The target is L-dopachrome isomerase from Desulfobacterales.

Target sequence: MPYLNIETNQKIKDETILSEVSAFMARLLNKPENYIMISITDQKTMMFAGKADPTALIQLKSIGLSTEQCKEIAPKMNTFFESLLSVSGDRIYIDMIDIDRQMFAWNGKTFG

Starting minibinder sequence: SAARRALERLRALLDAGELDETQEALQEFRREYGGNLTPEDRRLYNEILFELFERMAEEKLRSQ

The predicted pose of the binder on its target:
């Protein structure tokens, strides 16, 4: 049940980027792509470390994320998004949130 | 097809461990074929993409 939100000041030129992100995250999380939502906000006014240079905030919300899984996937996400967004890896924040299934819903029902 | 042959070359580069060269070739592939892939070619491309970045991340960790 993952949701990935990407915010960046970079411009996204290629419409296939969403399908690439979706396939990558499905494989990375070992989850069916049918359950994955991806959203991107590009050309956002952003500053990191006092500079408006290329930067990104990536938010992953999923039911059942463990801290061990987060440690495993963080470097893979960092390397992938560095290349995909043309943002230096040290200017990317990845915020990973384990969702309470009783407080997350689809099609009118909670998961819990 | 030209896209399938290019994917086969990408796979060969990756299997040979040429990570930087694979990344460069993948960027060129995306520019040339990105909007015109059959579903099967897109699946193959996504497999190569994932494996490439997984190996690049592993390489980075080992060099730390």
């Amino acid at each position: 049940m993952p949701y990935l939100n990407i915010e960046t000041n970079q411009k996204i030129k290629d419409e296939t980027i969403l399908s690439e992100v979706s396939a990558f995250m499905a494989r990375l999380l070992n989850k069916p792509e049918n359950y994955i939502m991806i959203s991107i906000t590009d050309q956002k006014t952003m500053m990191f470390a006092g500079k408006a240079d290329p930067t990104a905030l990536i938010q992953l919300k999923s039911i059942g994320l463990s801290t061990e899984q987060c440690k495993e996937i963080a470097p893979k996400m960092n390397t992938f998004f560095e290349s995909l967004l043309s943002v230096s890896g040290d200017r990317i924040y990845i915020d990973m949130i384990d969702i309470d299934r009783q407080m997350f819903a689809w099609n009118g029902k909670t998961f819990g | 097809s030209a896209a399938r042959r290019a994917l086969e070359r990408l796979r060969a580069l990756l299997d040979a461990g040429e990570l930087d060269e694979t990344q460069e070739a993948l960027q060129e592939f995306r520019r040339e074929y990105g909007g015109n892939l059959t579903p099967e070619d897109r699946r193959l491309y996504n497999e190569i993409l994932f494996e490439l970045f997984e190996r690049m991340a592993e390489e980075k960790l080992r060099s730390q």

All structures and effects described here are computed rather than measured, with each outcome drawn from a comparison of predicted interfaces.

## Round 1

With Leu49→Thr and Lys60→Arg, both in binder helix 3, the design ranks better and becomes the current lead. Leu49 packs on the target's Glu20 and Phe80, while the smaller threonine retains only Phe80. Arg60 preserves the lysine's salt bridge with target Glu82 and adds packing on target Thr79, plausibly through its longer reach. Because the changes arrive together, neither can be credited alone.

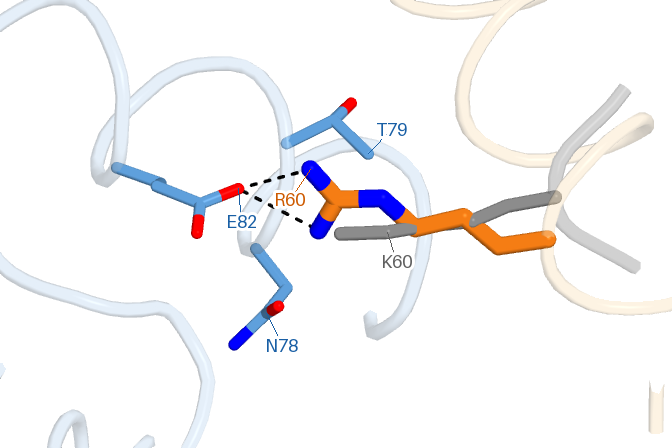
Lys60→Arg near target Asn78, Thr79 and Glu82, with the old side chain in gray, the new one in orange and target residues in blue. The close-ups each come from a single predicted structure, whose polar contacts are dashed; some don't hold up in repeat predictions, and the text doesn't count them.

## Round 2

Phe53→Val, in helix 3, ranks about the same as the current lead and is not kept. The phenylalanine packs on target Thr79, Phe80 and Ser83 and has a backbone hydrogen bond with Thr79. Valine gives up that bond and the Ser83 contact but picks up target Phe24 and Lys76. Elsewhere, binder Gln23 loses its hydrogen bond to target Ser83, and binder Asn46 leaves target Ala23. The new hydrophobic packing may offset these losses.

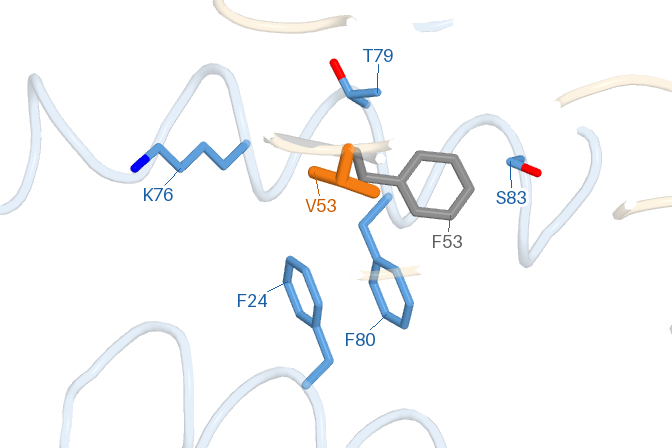
Phe53→Val among target Phe24, Lys76, Thr79, Phe80 and Ser83.

## Round 3

Phe50→Leu ranks far worse and is discarded. In the current lead, this helix 3 ring rests on target Phe24, Arg27 and Leu28, whereas the variant cannot be placed reliably on the target. Leucine is also hydrophobic, so the result suggests that size and shape matter here. A flat ring can meet another aromatic group and lie along an arginine side chain in a way that leucine cannot.

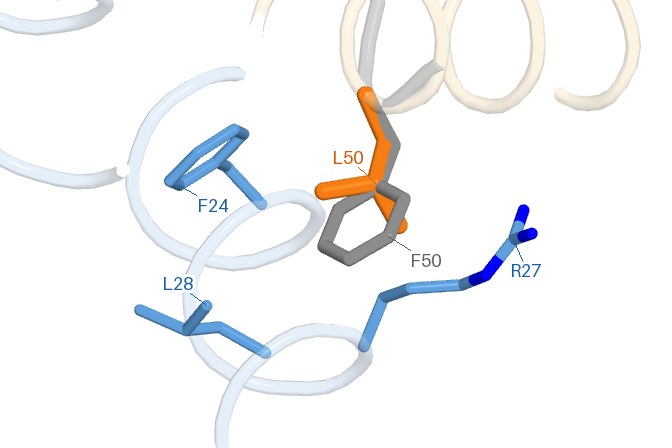
Phe50→Leu beside target Phe24, Arg27 and Leu28, with the variant laid onto the earlier design's pose.

## Round 4

The helix 3 pair Asn46→Ser and Glu54→Arg ranks worse, so the current lead stands. Ser46 exchanges the asparagine's packing on target Ala23 for a hydrogen bond to target Arg27. Arg54 still lies against target Lys76, but the glutamate's salt bridge is gone and positive charges now sit side by side. Repulsion is a possible cause, although the serine's share is unknown.

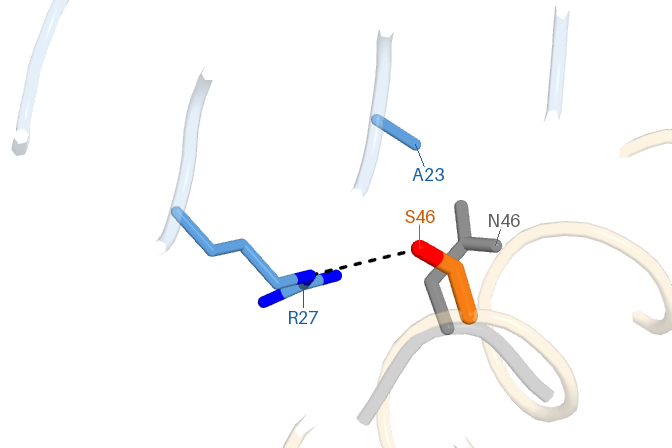
Asn46→Ser near target Ala23 and Arg27.

## Round 5

After Ala57→Asn, in helix 3, the design ranks far worse and the change is dropped. Alanine's methyl group fits against target Pro75 and Lys76, while the asparagine variant has no dependable binding pose. The helices probably approach too closely here for a larger polar group, and asparagine is also a poorer helix former.

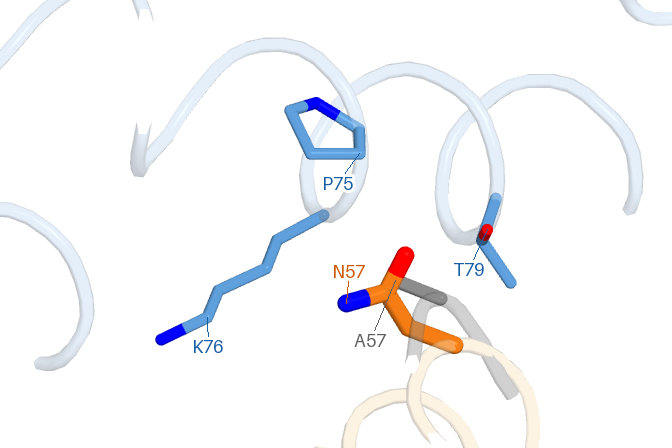
Ala57→Asn next to target Pro75, Lys76 and Thr79.

## Round 6

Arg60→Gln and Leu61→Ile, near the end of helix 3, together rank far worse and are not adopted. In the current lead, Arg60 packs on target Thr79 and pairs with target Glu82, and Leu61 covers target Pro75. The variant's placement is uncertain. Neutral glutamine cannot form the salt bridge, and isoleucine branches closer to the backbone than leucine, so either change could be responsible.

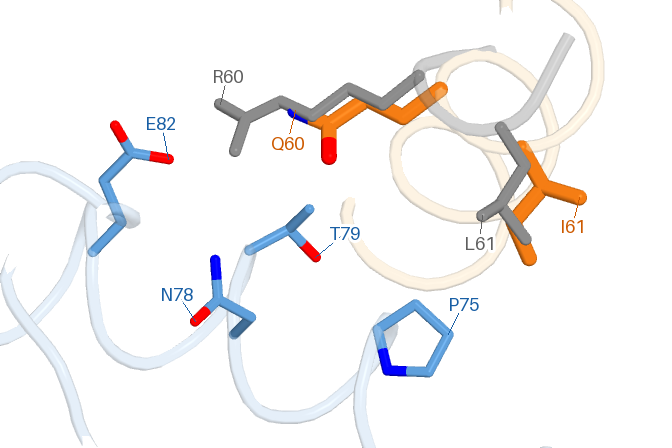
Arg60→Gln and Leu61→Ile with target Pro75, Asn78, Thr79 and Glu82.

## Round 7

Glu54→Leu ranks far worse, and the current lead keeps its glutamate. That helix 3 residue both packs on target Lys76 and forms a salt bridge with it. With leucine, no convincing complex is predicted. The charge pair is necessarily lost, but without new contacts to inspect, it is unclear whether this or leucine's shape accounts for so large a drop.

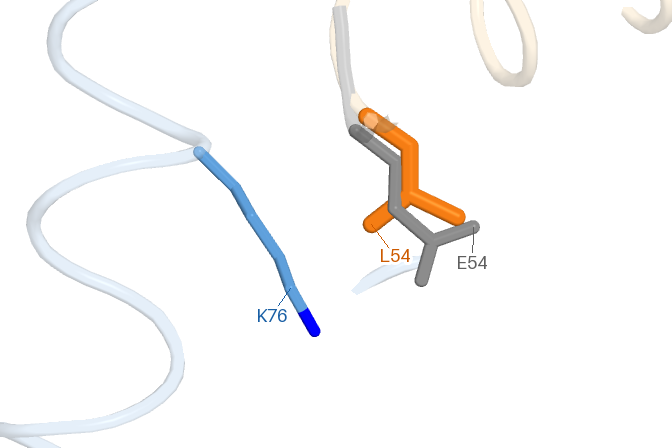
Glu54→Leu beside target Lys76.

## Round 8

Combining Phe50→Ile with Glu54→Trp gives a design that ranks far worse and is set aside. The changes remove the ring lying on target Phe24, Arg27 and Leu28, and replace the partner of target Lys76 with a bulky neutral group. No trustworthy pose emerges. The result agrees with round 3, where another aliphatic residue replaces Phe50, but the tryptophan's effect cannot be separated out.

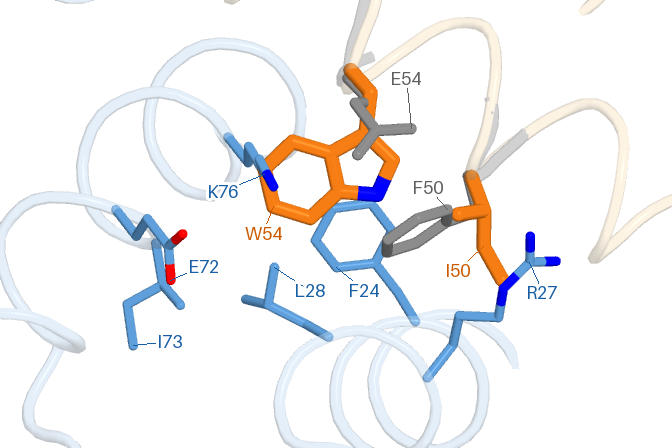
Phe50→Ile and Glu54→Trp near target Phe24, Arg27, Leu28, Glu72, Ile73 and Lys76, with the variant laid onto the earlier design's pose.

## Round 9

On its own, Phe50→Ala ranks far worse and is rejected. A methyl group cannot span the surface that the ring covers on target Phe24, Arg27 and Leu28, and the binder's position becomes uncertain. Since alanine suits helices well, lost packing is a likelier explanation than damage to helix 3.

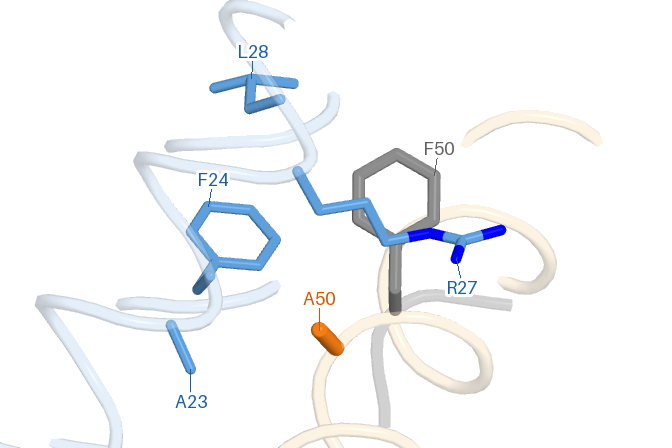
Phe50→Ala facing target Ala23, Phe24, Arg27 and Leu28.

## Round 10

The variant carrying Phe50→Trp and Glu54→Lys ranks far worse, leaving the current lead in place. It has no reliable pose to compare with the original contacts. Tryptophan is aromatic but may be too large for the site on target Phe24, Arg27 and Leu28, while lysine brings a like charge to target Lys76. The pairing leaves open whether tryptophan alone would be tolerated.

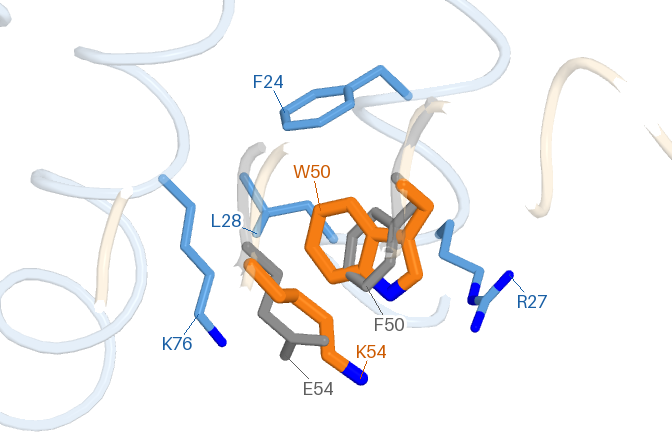
Phe50→Trp and Glu54→Lys near target Phe24, Arg27, Leu28 and Lys76, with the variant laid onto the earlier design's pose.

## Round 11

Gly34→Leu, in the loop between binder helices 2 and 3, ranks better and is carried forward as the current lead. Glycine only grazes target Thr16, and leucine makes similarly light contact with target Thr16 and Glu20. The clearer differences lie elsewhere: binder Arg30 gains a hydrogen bond to target Ser83 and packing on target Leu84, while binder Thr49 loses target Phe80. The benefit may therefore be indirect, perhaps because replacing a flexible glycine adjusts how the binder sits.

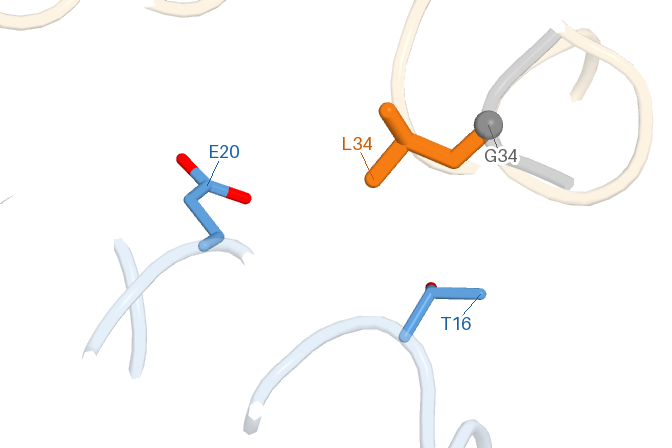
Gly34→Leu near target Thr16 and Glu20.

## Round 12

With Leu26→Trp, in helix 2, the design ranks far better and takes over as the current lead. Leucine scarcely reaches target Ser83, whereas the broad indole ring packs on both Ser83 and Leu84 of the target. Binder Arg30 gives up its contacts with these residues. Meanwhile, binder Leu34 settles onto target Thr16 and Glu20, and binder Thr49 regains target Phe80. Tryptophan appears to fill an underused edge of the interface and to seat the neighboring parts more closely.

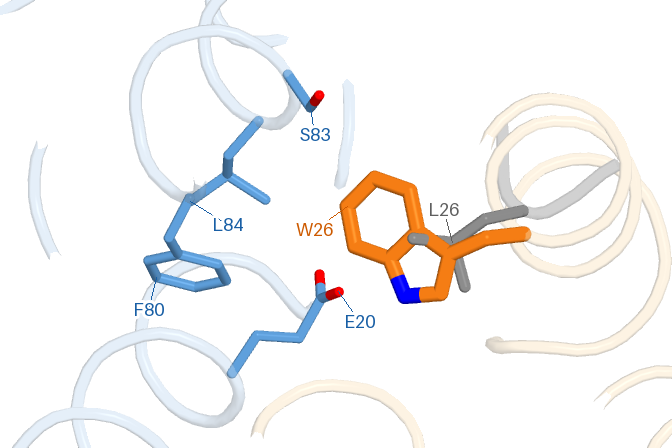
Leu26→Trp beside target Glu20, Phe80, Ser83 and Leu84.

## Round 13

Gly35→Lys in the loop and Glu47→Gln in helix 3 leave the ranking essentially unchanged, and neither is retained. Gly35 has no consistent target contact, while lysine reaches a salt bridge with target Glu15. Binder residue 47 only brushes target Arg27 as either glutamate or glutamine. A charge pair at the rim competes with water, which may explain why the added bridge brings no evident gain.

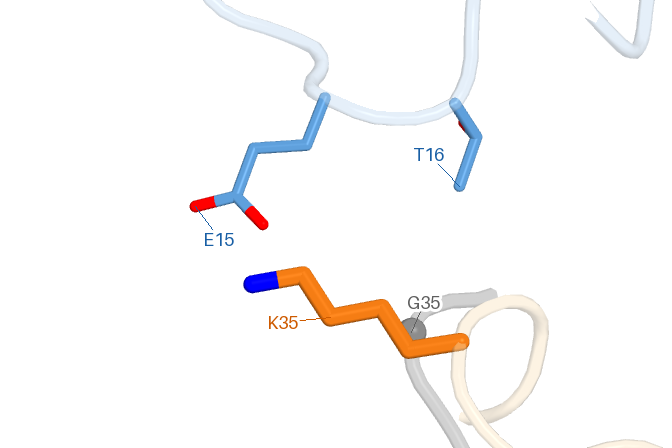
Gly35→Lys near target Glu15 and Thr16.

## Round 14

Asn46→Tyr with Glu47→Gln, both in helix 3, ranks level with the current lead and is not taken forward. Tyrosine keeps the asparagine's packing on target Ala23 and extends to target Glu20, and binder Gln23 gains packing on target Ser83. Gln47, like the glutamate, remains at the fringe of target Arg27. Position 46 seems to have room for a ring, although the added contacts yield no net advantage.

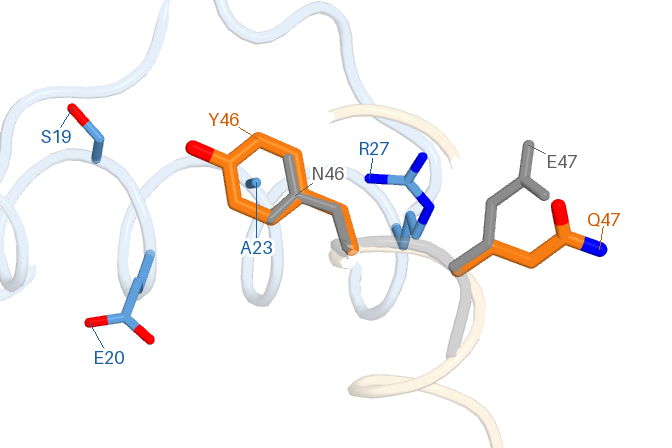
Asn46→Tyr and Glu47→Gln with target Ser19, Glu20, Ala23 and Arg27.

## Round 15

Thr49→Gln ranks worse, so threonine stays in helix 3. Both residues pack on target Phe80, and glutamine adds a hydrogen bond to target Glu20. The contacts alone therefore do not explain the decline. One possibility is that confining a long, flexible polar side chain beside an aromatic ring costs more than the bond returns.

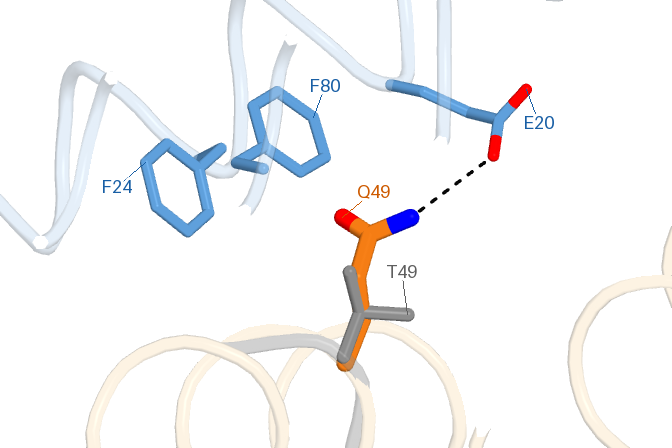
Thr49→Gln among target Glu20, Phe24 and Phe80.

## Round 16

For Glu54→Ile, the design ranks about the same, and the current lead is unchanged. Isoleucine keeps the packing on target Lys76 but cannot form the salt bridge, which is thus dispensable in this setting. The contrast with leucine in round 7 may reflect side-chain shape, or support from Trp26 and Leu34, which that earlier design lacks. The contacts do not distinguish these explanations.

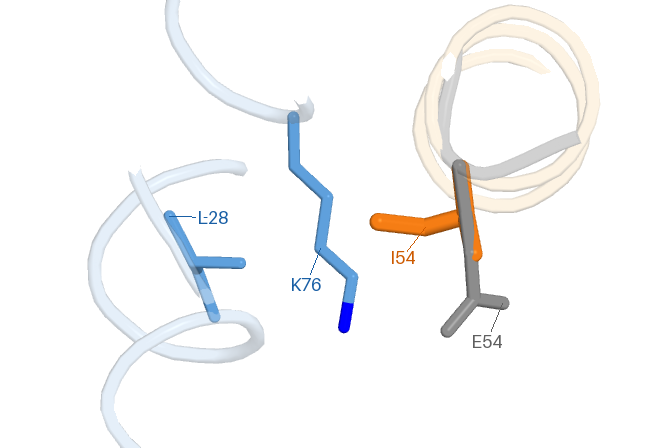
Glu54→Ile near target Leu28 and Lys76.

## Round 17

Together, Phe53→Leu and Ala57→Gly in helix 3 rank far worse and are discarded. In the current lead, Phe53 packs on target Phe24, Thr79, Phe80 and Ser83, with a backbone hydrogen bond to Thr79, and Ala57 meets target Pro75 and Lys76. The variant has no well-defined pose. Valine's tolerance at position 53 in round 2 casts suspicion on the glycine, which removes a methyl group and tends to loosen helices, but neither change is tested alone.

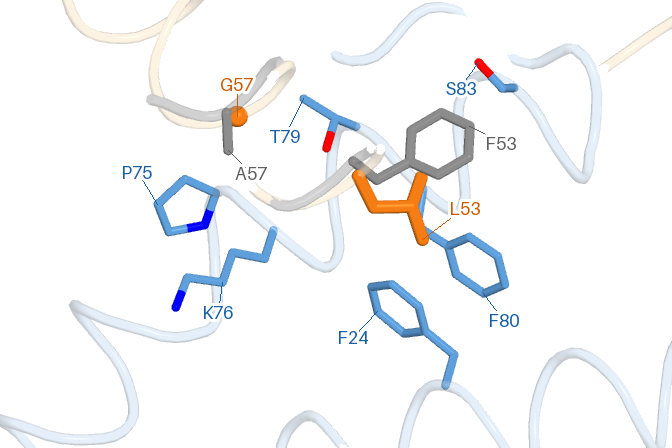
Phe53→Leu and Ala57→Gly near target Phe24, Pro75, Lys76, Thr79, Phe80 and Ser83, with the variant laid onto the earlier design's pose.

## Round 18

Gln27→Glu and Arg30→Lys, both in helix 2, rank far worse as a pair and are not kept. Binder Gln27 hydrogen-bonds to the backbone of target Ser83, and the glutamate still bonds to that serine. Arg30 forms salt bridges with target Asp14 and Glu20, whereas lysine holds only Glu20. In addition, binder Trp26 comes away from target Ser83 and Leu84, and binder Leu34 from target Thr16. These chemically modest changes seem to unsettle the surrounding packing, though their separate roles are unresolved.

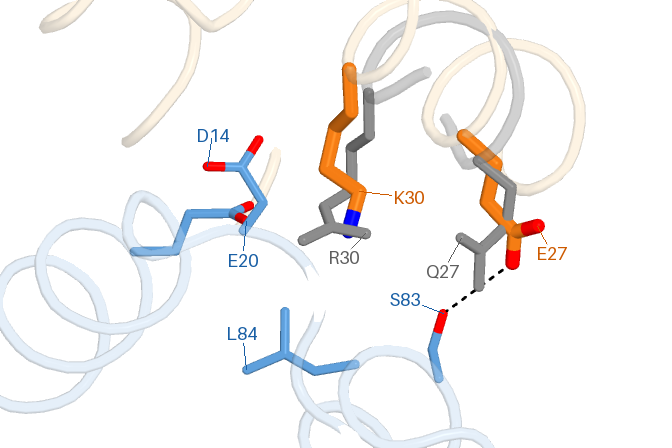
Arg30→Lys and Gln27→Glu with target Asp14, Glu20, Ser83 and Leu84.

## Round 19

Phe53→Trp ranks worse and is not adopted. The larger helix 3 ring retains the packing on target Thr79, Phe80 and Ser83 and the backbone hydrogen bond with Thr79, but loses target Phe24. Binder Gln27 gains a hydrogen bond to target Ser83, while binder Gln23 loses its own, and binder Trp26 no longer packs on target Ser83 and Leu84. The extra bulk probably displaces helix 2 from this shared surface.

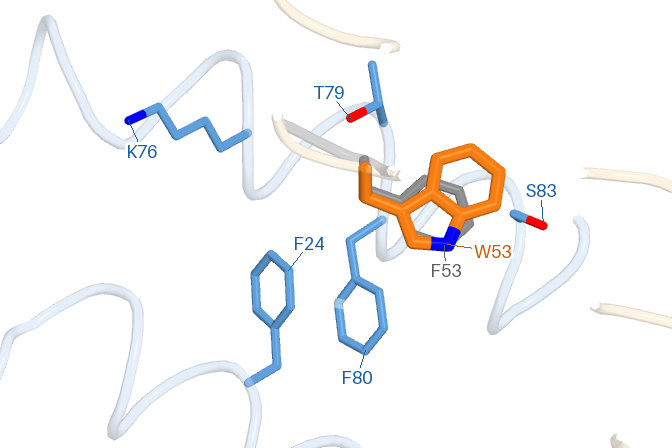
Phe53→Trp among target Phe24, Lys76, Thr79, Phe80 and Ser83.

## The final design

The best design is the lead from round 12, which carries Leu26→Trp, Gly34→Leu, Leu49→Thr and Lys60→Arg. It ranks far better than the starting binder, and its interface is predicted with confidence.

Final sequence: SAARRALERLRALLDAGELDETQEAWQEFRREYLGNLTPEDRRLYNEITFELFERMAEERLRSQ

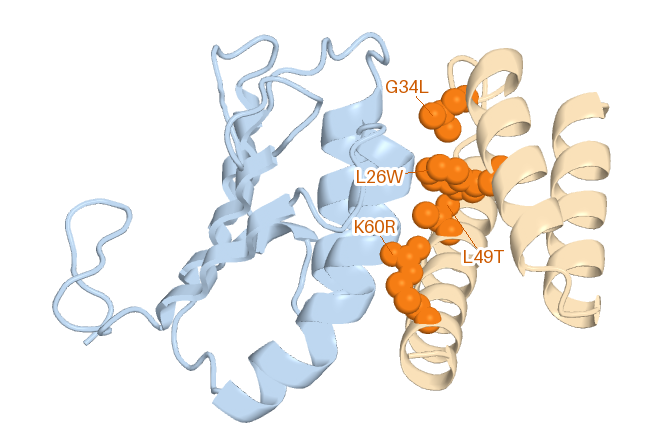
The whole final complex, with the target in pale blue, the binder in pale orange and the side chains that differ from the start as orange spheres.

## What the predictions favor

The predictions favor a hydrophobic core presented by binder helix 3 to a largely helical target surface. Position 50 calls for phenylalanine against target Phe24, Arg27 and Leu28, with leucine and alanine both ranking far worse. Position 53, over target Thr79 and Phe80, accepts phenylalanine or, in an earlier lead, valine, but tryptophan ranks worse. Alanine suits the close approach of position 57 to target Pro75 and Lys76, and threonine is preferred to glutamine at position 49, beside target Phe80.

Around this core, the clearest gain comes from tryptophan at binder position 26, covering target Ser83 and Leu84. Leucine is also favored over glycine at loop position 34, near target Thr16 and Glu20.

The favored polar arrangement sets binder Arg30 against target Asp14 and Glu20, binder Gln27 against target Ser83, and binder Arg60 against target Glu82, with binder Leu61 on target Pro75 nearby. Support for these residues comes from paired changes. Binder Gln23 and Tyr45 hydrogen-bond to target Ser83 and Glu20, respectively, but are never varied. Facing target Lys76, position 54 takes glutamate or, in the final background, isoleucine. Leucine ranks far worse there in an earlier lead, and positive residues appear only in pairs that rank worse or far worse.

The predictions argue against shrinking Phe50, enlarging Phe53 or Ala57, and disturbing the packing of Trp26. They also give little reason to add polar contacts for their own sake, since no variant that introduces one at binder position 35, 46 or 49 ranks better.